Biochemist: The target is Phytophthora ubiquitinyl hydrolase 1, or possibly one domain of it: MQTIVGRRTRGGPICENQSGTSERYSLCGLYSVNNAVQSRGFLTVEELAPIVRRLNAAAREEEGPAPHGDERYGAYSMQALHEALRAKGYQLRYLNSTSTFNCKSAKWFRKIPRSTFKHLVIVGRPSGQVEGTWHCIARAAVGDKYYFIDSDELVYKPSSEDGLRHFFVELGCVYAVEPINNQK

The starting minibinder is: MSDEDIELIIAVLYNILGASSRKSWKDAIERMTEEEKRELLKILEGEATIDEIIEFLKKVRRKR

Co-folded model of the target and the binder:
Amino acid sequence: MQTIVGRRTRGGPICENQSGTSERYSLCGLYSVNNAVQSRGFLTVEELAPIVRRLNAAAREEEGPAPHGDERYGAYSMQALHEALRAKGYQLRYLNSTSTFNCKSAKWFRKIPRSTFKHLVIVGRPSGQVEGTWHCIARAAVGDKYYFIDSDELVYKPSSEDGLRHFFVELGCVYAVEPINNQK
Amino acid sequence: MSDEDIELIIAVLYNILGASSRKSWKDAIERMTEEEKRELLKILEGEATIDEIIEFLKKVRRKR
Repeated sequence: MQTIVGRRTRGGPICENQSGTSERYSLCGLYSVNNAVQSRGFLTVEELAPIVRRLNAAAREEEGPAPHGDERYGAYSMQALHEALRAKGYQLRYLNSTSTFNCKSAKWFRKIPRSTFKHLVIVGRPSGQVEGTWHCIARAAVGDKYYFIDSDELVYKPSSEDGLRHFFVELGCVYAVEPINNQK
Repeated sequence: MSDEDIELIIAVLYNILGASSRKSWKDAIERMTEEEKRELLKILEGEATIDEIIEFLKKVRRKR
């Protein structure tokens, strides 16, 4: 059973969000990284732009136009975010994801213990969106509590491992945000 | 190789390398040998940095 709190608690986490930006921006990946590490502006569009430009220039034609996102408007690939994180001494580590939303065994839940990974970026398909549409949220530890942080809704909730069904109807991938010297 | 395994590979490639289309990634996976698919799945079922996954994919591309 999950508990969902519909409003921000006092002393809650930093929630960087798209409030005040044009609706054509898709910056949820960028904001999720910043929210996962609890640091406003940790990564910026300005830092991502040259990385996205380089990665798109190196991409094969069959991968389509701008597979790593738009320099200015976002929709950044996890590779682009990872490379920006490396410049900050951080990295993304892919954690095993074994299921869509309907998988009852939920193997990835069992491989991501609640206390082991404090800073996560979580990617999935939100309710009401077409197949292939992905959204990113963060899970961050603040004090003794864990929060899910969704930059699109401006609302965060105390985290639980089962709470992801509130945000997603299909999970794609989970990544740990960690310092580079944090070896497996 | 099971359909679940193929869907996992597609989801990860789509998420890491960008999302031009799922058909494009399905076609790329079809061009991999069964041994390459099994090796990638083994990497993905562990804990891997994005660098480790990218290096594997570069290796597969060089053999083509």

How does it sit?

Structural biologist: Binder Asn15, in the first helix, lies against target Val123 and Cys173 and hydrogen-bonds to Tyr175. Binder Val12 and Leu44 meet target Tyr94, while Ile50, in the fourth helix, nestles among target Met78, His82, Leu92 and Tyr175. All structures and changes in binding here are computed, not measured.

Biochemist: What about arginine in place of both binder Asn15 and Glu52?

Structural biologist: The modelled interface deteriorates, and no reliable pose emerges. Glu52 has no stable contact to lose, so I suspect arginine is too long for Asn15's site.

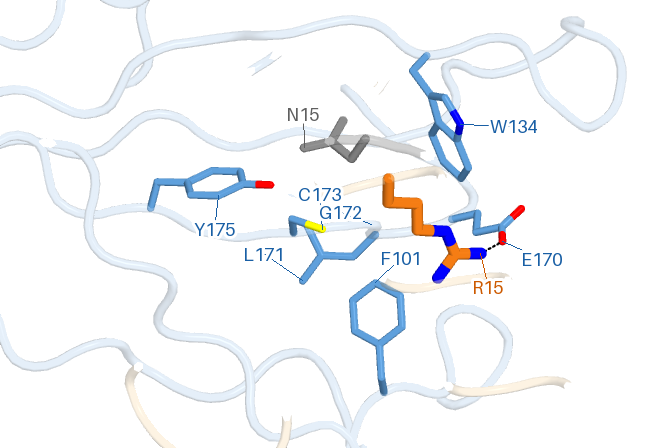
Arginine replacing Asn15 near target Trp134, Cys173 and Tyr175, with old side chains gray, new ones orange and target residues blue. Each close-up shows one of several predicted models, with close polar atoms joined by dashes; a bond that most other predictions lack is treated as absent in the text.

Biochemist: And lysine in place of binder Ile53 and Arg61?

Structural biologist: This variant comes out behind in the prediction, also without a trustworthy pose. Arg61 originally pairs with target Glu63, and Ile53 grazes target Tyr94. Lysine preserves the charge at 61, so the new charge at 53 may matter more.

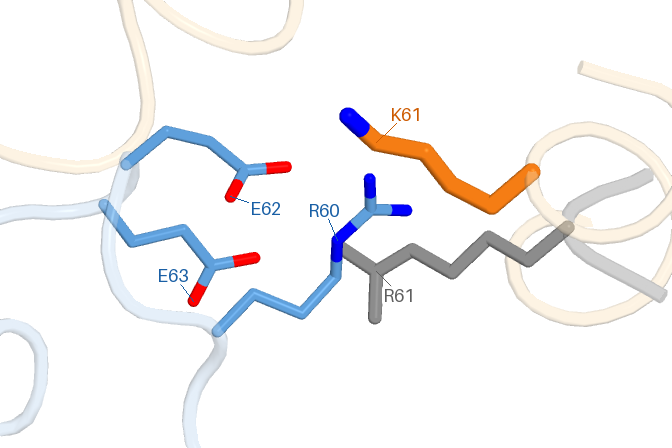
Lysine replacing Arg61, with target Arg60, Glu62 and Glu63.

Biochemist: Proline in place of binder Ala48?

Structural biologist: The modelled interface improves greatly, making this the baseline, the design to beat. This loop residue keeps its backbone hydrogen bond to target Tyr94 and now also packs against it. Proline probably stiffens the loop too, outweighing contacts lost at binder Ile16 and Glu45.

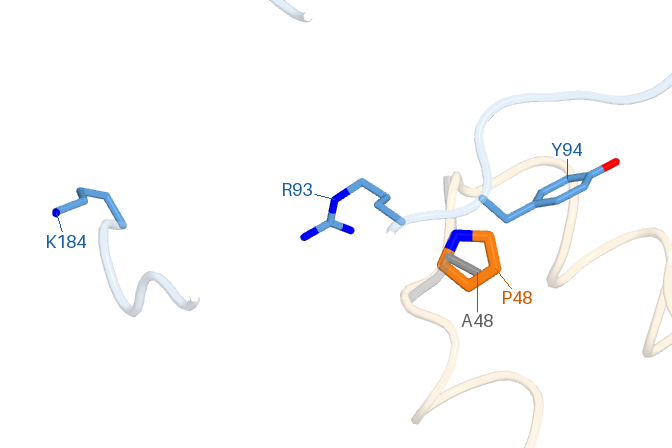
Proline replacing Ala48, beside target Arg93 and Tyr94.

Biochemist: Next, isoleucine in place of binder Glu4, phenylalanine for Asn15, serine for Gly18 and leucine for Ile53?

Structural biologist: Together they are expected to reduce affinity. Phe15 reaches target Trp134 but cannot make the hydrogen bond to Tyr175. Position 4 leaves target Asn102, and Leu53 loosens from target Tyr94, so the blame may be shared.

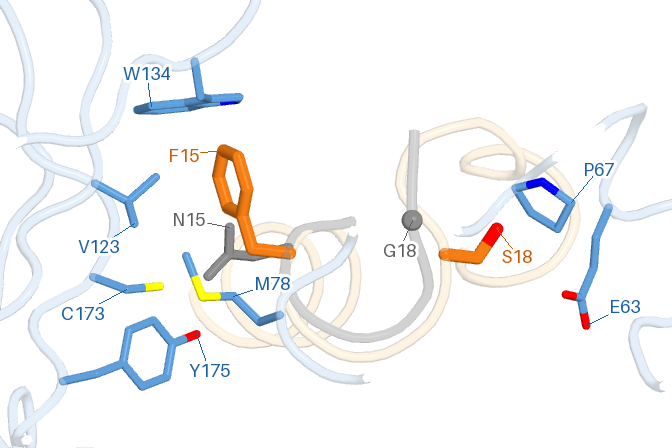
Phenylalanine replacing Asn15 and serine replacing Gly18, with target Pro67, Trp134 and Tyr175.

Biochemist: Arginine in place of binder Leu17, with isoleucine for Ala19?

Structural biologist: Predicted binding hardly moves. Arg17 gains a salt bridge to target Glu63 and a hydrogen bond to Gln79, but position 19 loses its backbone bond to target Pro67. These may cancel.

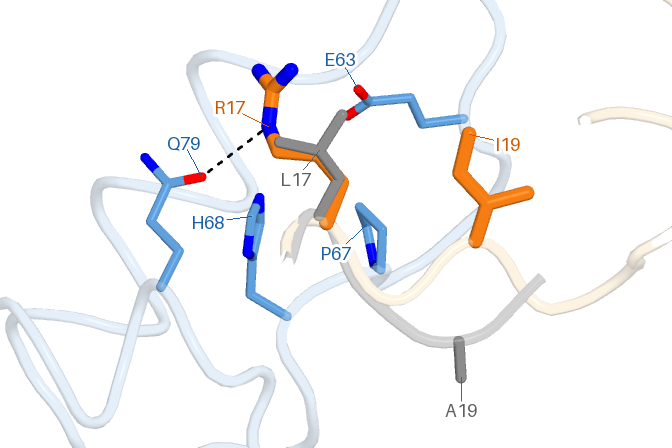
Arginine replacing Leu17 and isoleucine replacing Ala19, near target Glu63, Pro67 and Gln79.

Biochemist: How about threonine in place of binder Asn15 and serine for Asp51?

Structural biologist: The pair is computed to be favorable and joins Pro48 in the baseline. Thr15 keeps the hydrogen bond to target Tyr175 and packs against Val123 and Trp134, which plausibly suits a hydroxyl paired with a methyl. Ser51 hydrogen-bonds to target His82 but gives up the salt bridge to Arg86. Either substitution could be responsible.

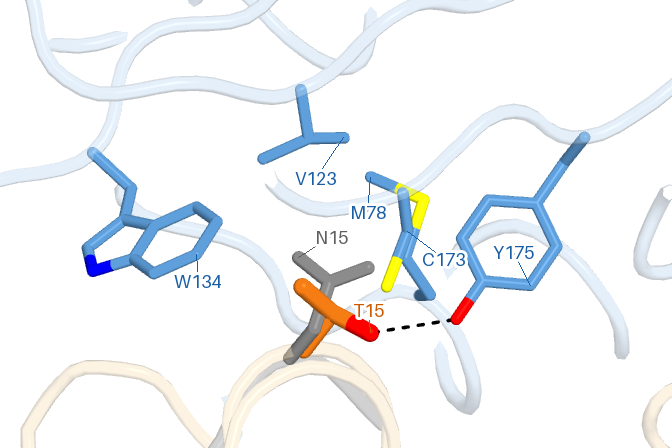
Threonine replacing Asn15, among target Met78, Val123, Trp134 and Tyr175.

Biochemist: Tyrosine in place of binder Ser21, and leucine for Ile50?

Structural biologist: The prediction is level with the baseline. Leu50 fills the same largely hydrophobic site as isoleucine, and Tyr21, in a loop, leans on target Gly64 without evident benefit.

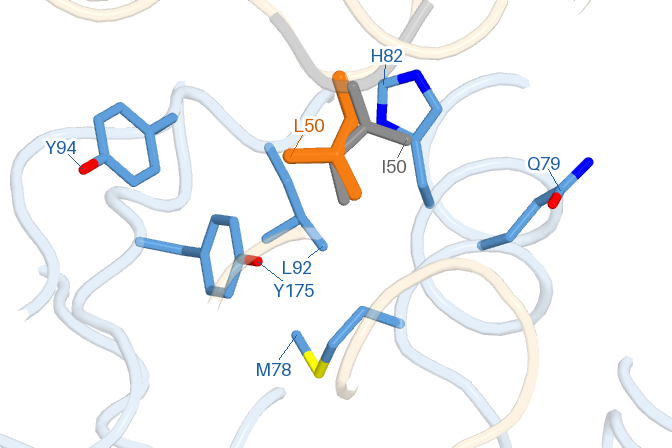
Leucine replacing Ile50, among target Met78, His82, Leu92 and Tyr175.

Biochemist: Valine in place of binder Ile16, with tyrosine for Trp25?

Structural biologist: Expected affinity stays about the same. Both residues at 16 only skim the target around Met78 and Gln79, and neither ring at 25 makes lasting contact.

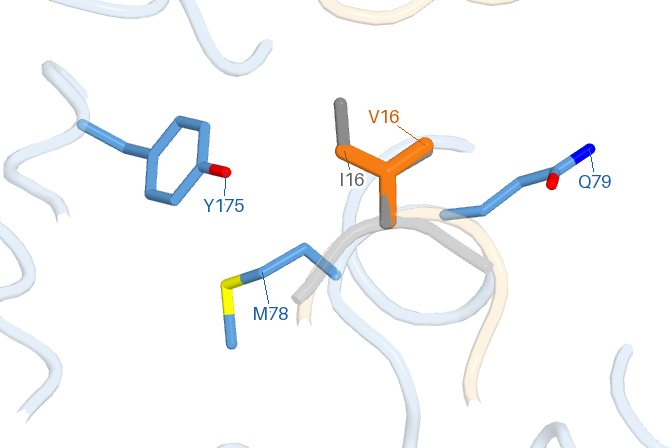
Valine replacing Ile16, near target Met78, Gln79 and Tyr175.

Biochemist: In the binder's second helix, phenylalanine in place of Arg22 and arginine for Ser24?

Structural biologist: The model sees no real difference. Phe22 rests on target Gly132, while Arg24 lies against target Glu63 as serine does, forming no salt bridge.

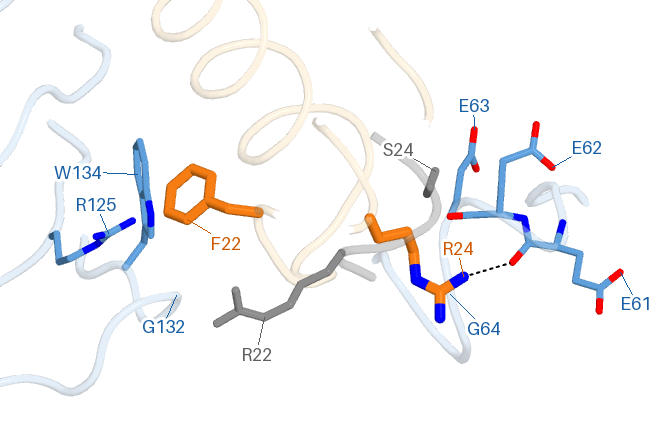
Arginine replacing Ser24 and phenylalanine replacing Arg22, near target Glu63 and Gly132, with the old binder overlaid on the new pose.

Biochemist: Lysine in place of binder Leu17, and phenylalanine for Leu44?

Structural biologist: The result is computed to be neutral. Lys17 pairs with target Glu63, and Phe44 covers target Tyr94 as leucine does. Binder Ala11 loses contact with target Trp134 and Gly172, perhaps offsetting any gain.

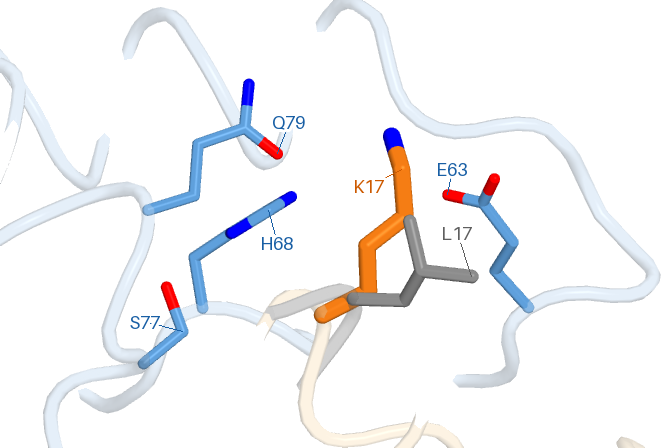
Lysine replacing Leu17, with target Glu63, His68 and Gln79.

Biochemist: Just valine in place of binder Ile54?

Structural biologist: The modelled interface holds steady. Valine still reaches target Gln79, so the extra carbon seems dispensable.

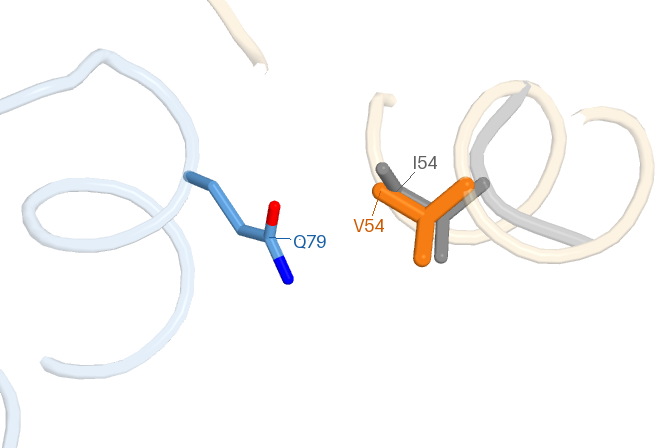
Valine replacing Ile54, beside target Gln79.

Biochemist: Threonine in place of binder Val12, arginine for Thr15, alanine for Ser24 and proline for Ile50?

Structural biologist: This variant is far less likely to bind, by the model, and has no dependable pose. Arginine may again crowd position 15, threonine puts a hydroxyl against target Tyr94, and proline lacks the amide hydrogen that position 50 may need to bond with target Leu92. Their effects cannot be separated.

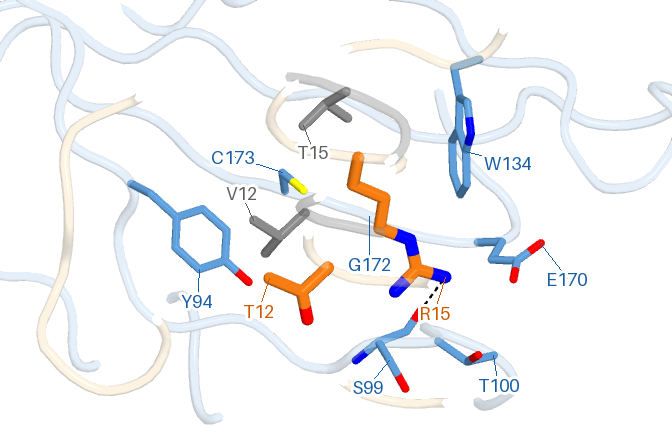
Arginine replacing Thr15 and threonine replacing Val12, with target Tyr94, Trp134 and Cys173.

Biochemist: Glycine in place of binder Tyr14, with methionine for Arg22?

Structural biologist: Predicted affinity is essentially unchanged. Glycine forfeits the hydrogen bond to target Gly132 and most contact with Trp134, while Met22 only brushes the target. Binder Val12 gains target Cys173, but the contacts don't fully explain this tolerance.

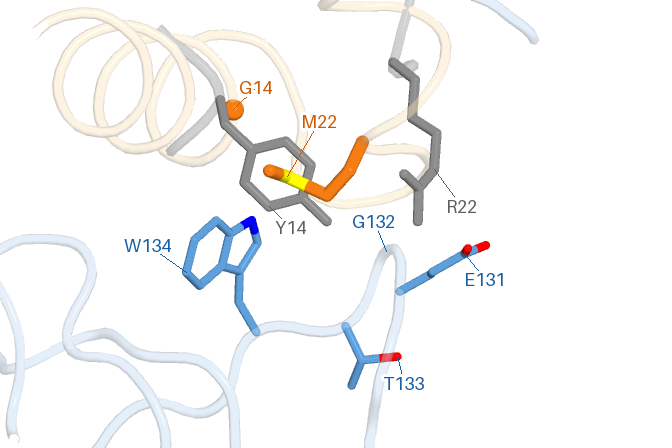
Glycine replacing Tyr14 and methionine replacing Arg22, near target Gly132 and Trp134.

Biochemist: Tyrosine in place of binder Gly18, lysine for Arg22, asparagine for Leu44 and alanine for Glu47?

Structural biologist: That set is computed to be unfavorable. Tyr18 meets target Ser77, but Asn44 lets go of target Tyr94, and Ala47 loses target Leu95 and Asn96. The pose shifts, and binder Thr15 loses its backbone bond to target Met78. Reduced hydrophobic packing along the target strand may contribute.

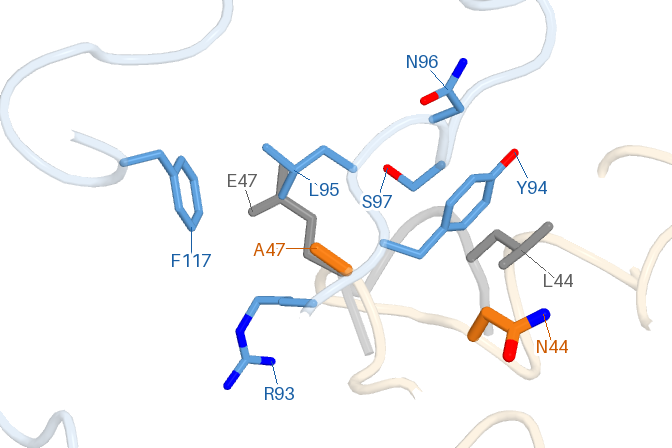
Alanine replacing Glu47 and asparagine replacing Leu44, along target Arg93, Tyr94, Leu95 and Asn96.

Biochemist: Histidine in place of binder Tyr14, valine for both Ser24 and Ile50, and arginine for Glu47?

Structural biologist: This variant comes out ahead in the prediction, and all four substitutions carry forward. His14 hydrogen-bonds to target Trp134 instead of Gly132. Arg47 trades target Asn96 for Phe117 and keeps Leu95, probably packing through its long aliphatic stem. Val24 stays against target Glu63, and Val50 keeps its site apart from Met78. None can be credited alone.

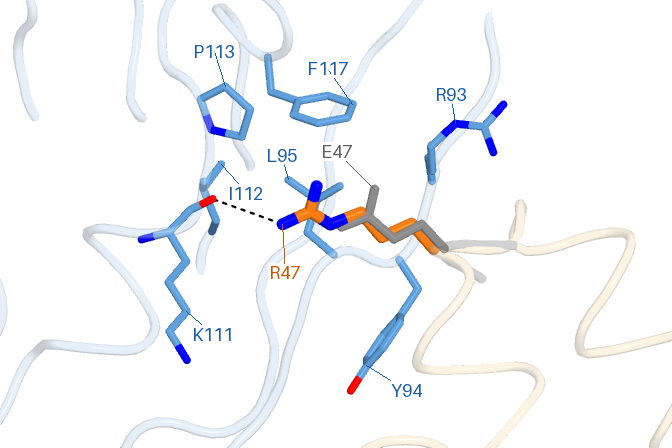
Arginine replacing Glu47, with target Arg93, Leu95 and Phe117.

Biochemist: Glutamate in place of binder Arg61?

Structural biologist: The prediction is a tie. The salt bridge simply switches from target Glu63 to target Arg60, so either charge finds a partner.

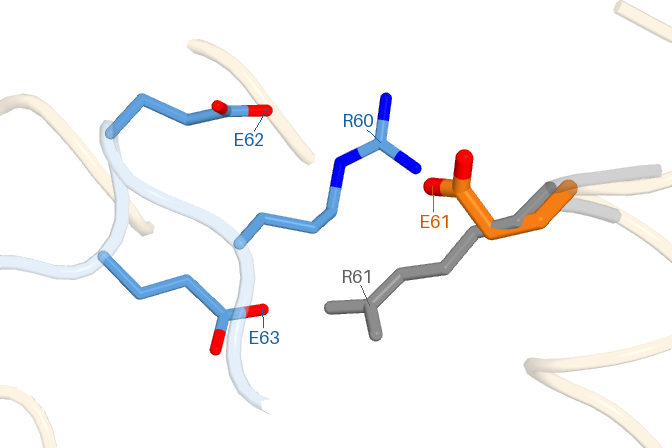
Glutamate replacing Arg61, with target Arg60 and Glu63.

Biochemist: Isoleucine in place of binder Arg47, and asparagine for Arg61?

Structural biologist: Modelled binding is much as before. Ile47 loses target Phe117 but packs on Arg93 and Leu95, suggesting that nonpolar bulk can serve without charge. Asn61 drops the salt bridge at no apparent cost.

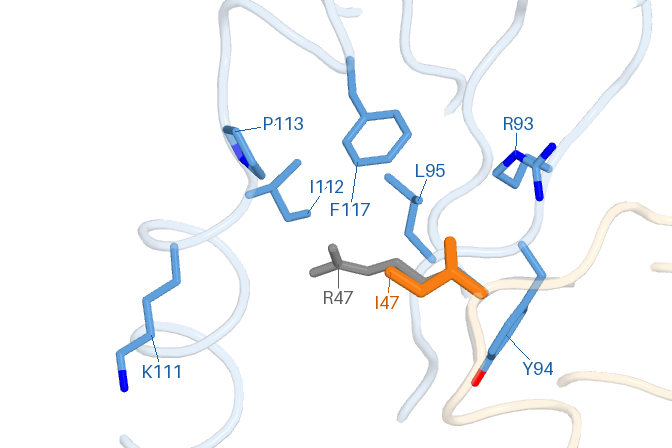
Isoleucine replacing Arg47, with target Arg93, Leu95 and Phe117.

Biochemist: Phenylalanine in place of binder Leu17, with isoleucine for Leu57?

Structural biologist: They are expected to enhance affinity, and both enter the baseline. Position 17 exchanges a backbone hydrogen bond to target His68 for packing against Gln79. Position 57 has no persistent target contact either way, so the ring is the likelier cause, though it isn't tested alone.

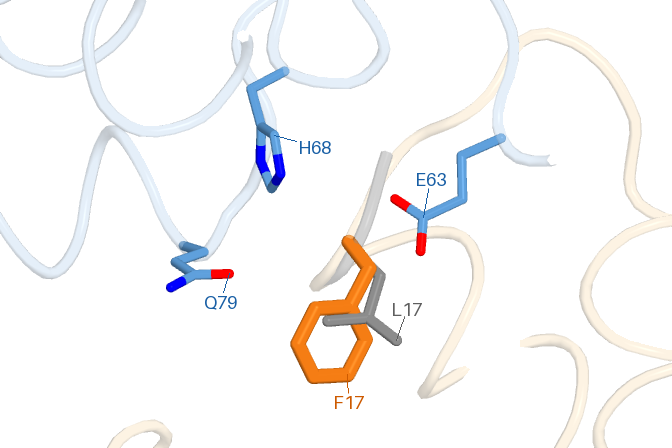
Phenylalanine replacing Leu17, near target Glu63, His68 and Gln79.

Biochemist: Which design is best overall?

Structural biologist: That latest baseline, which has a confidently modelled interface and is predicted to be far ahead of the start: MSDEDIELIIAVLHTIFGASSRKVWKDAIERMTEEEKRELLKILEGRPTVSEIIEFIKKVRRKR

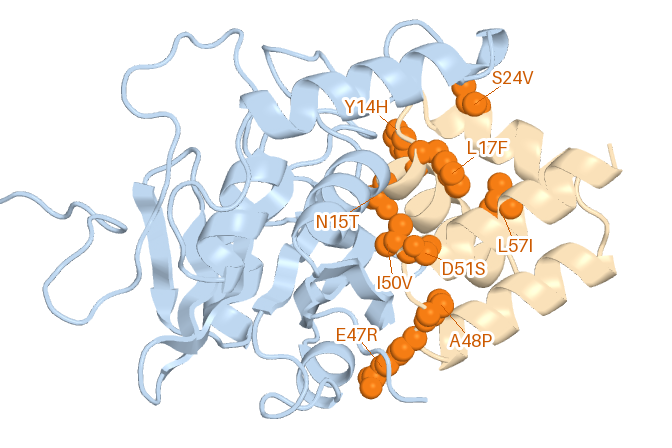
The final complex, with the target pale blue, the binder pale orange and side chains that differ from the start as orange spheres.

Biochemist: So what does this target want?

Structural biologist: The predictions favor a binder that grips the target strand from Leu92 to Leu95. That means proline at binder position 48, the clearest single gain, and hydrophobic residues at 12, 44 and 53 around target Tyr94. Position 47 suits a side chain that reaches target Leu95, and 50 accepts valine, isoleucine or leucine, followed by serine at 51 for target His82.

In the binder's first helix, they favor a small residue at 15, such as threonine, that hydrogen-bonds to target Tyr175, and probably phenylalanine at 17 against target Gln79. Positions 14, 22 and 61 look permissive, and extra salt bridges to target Glu63 bring no clear predicted gain. The model suggests avoiding arginine or phenylalanine at 15, proline at 50 and polar residues facing target Tyr94, though each warning comes from variants with several substitutions.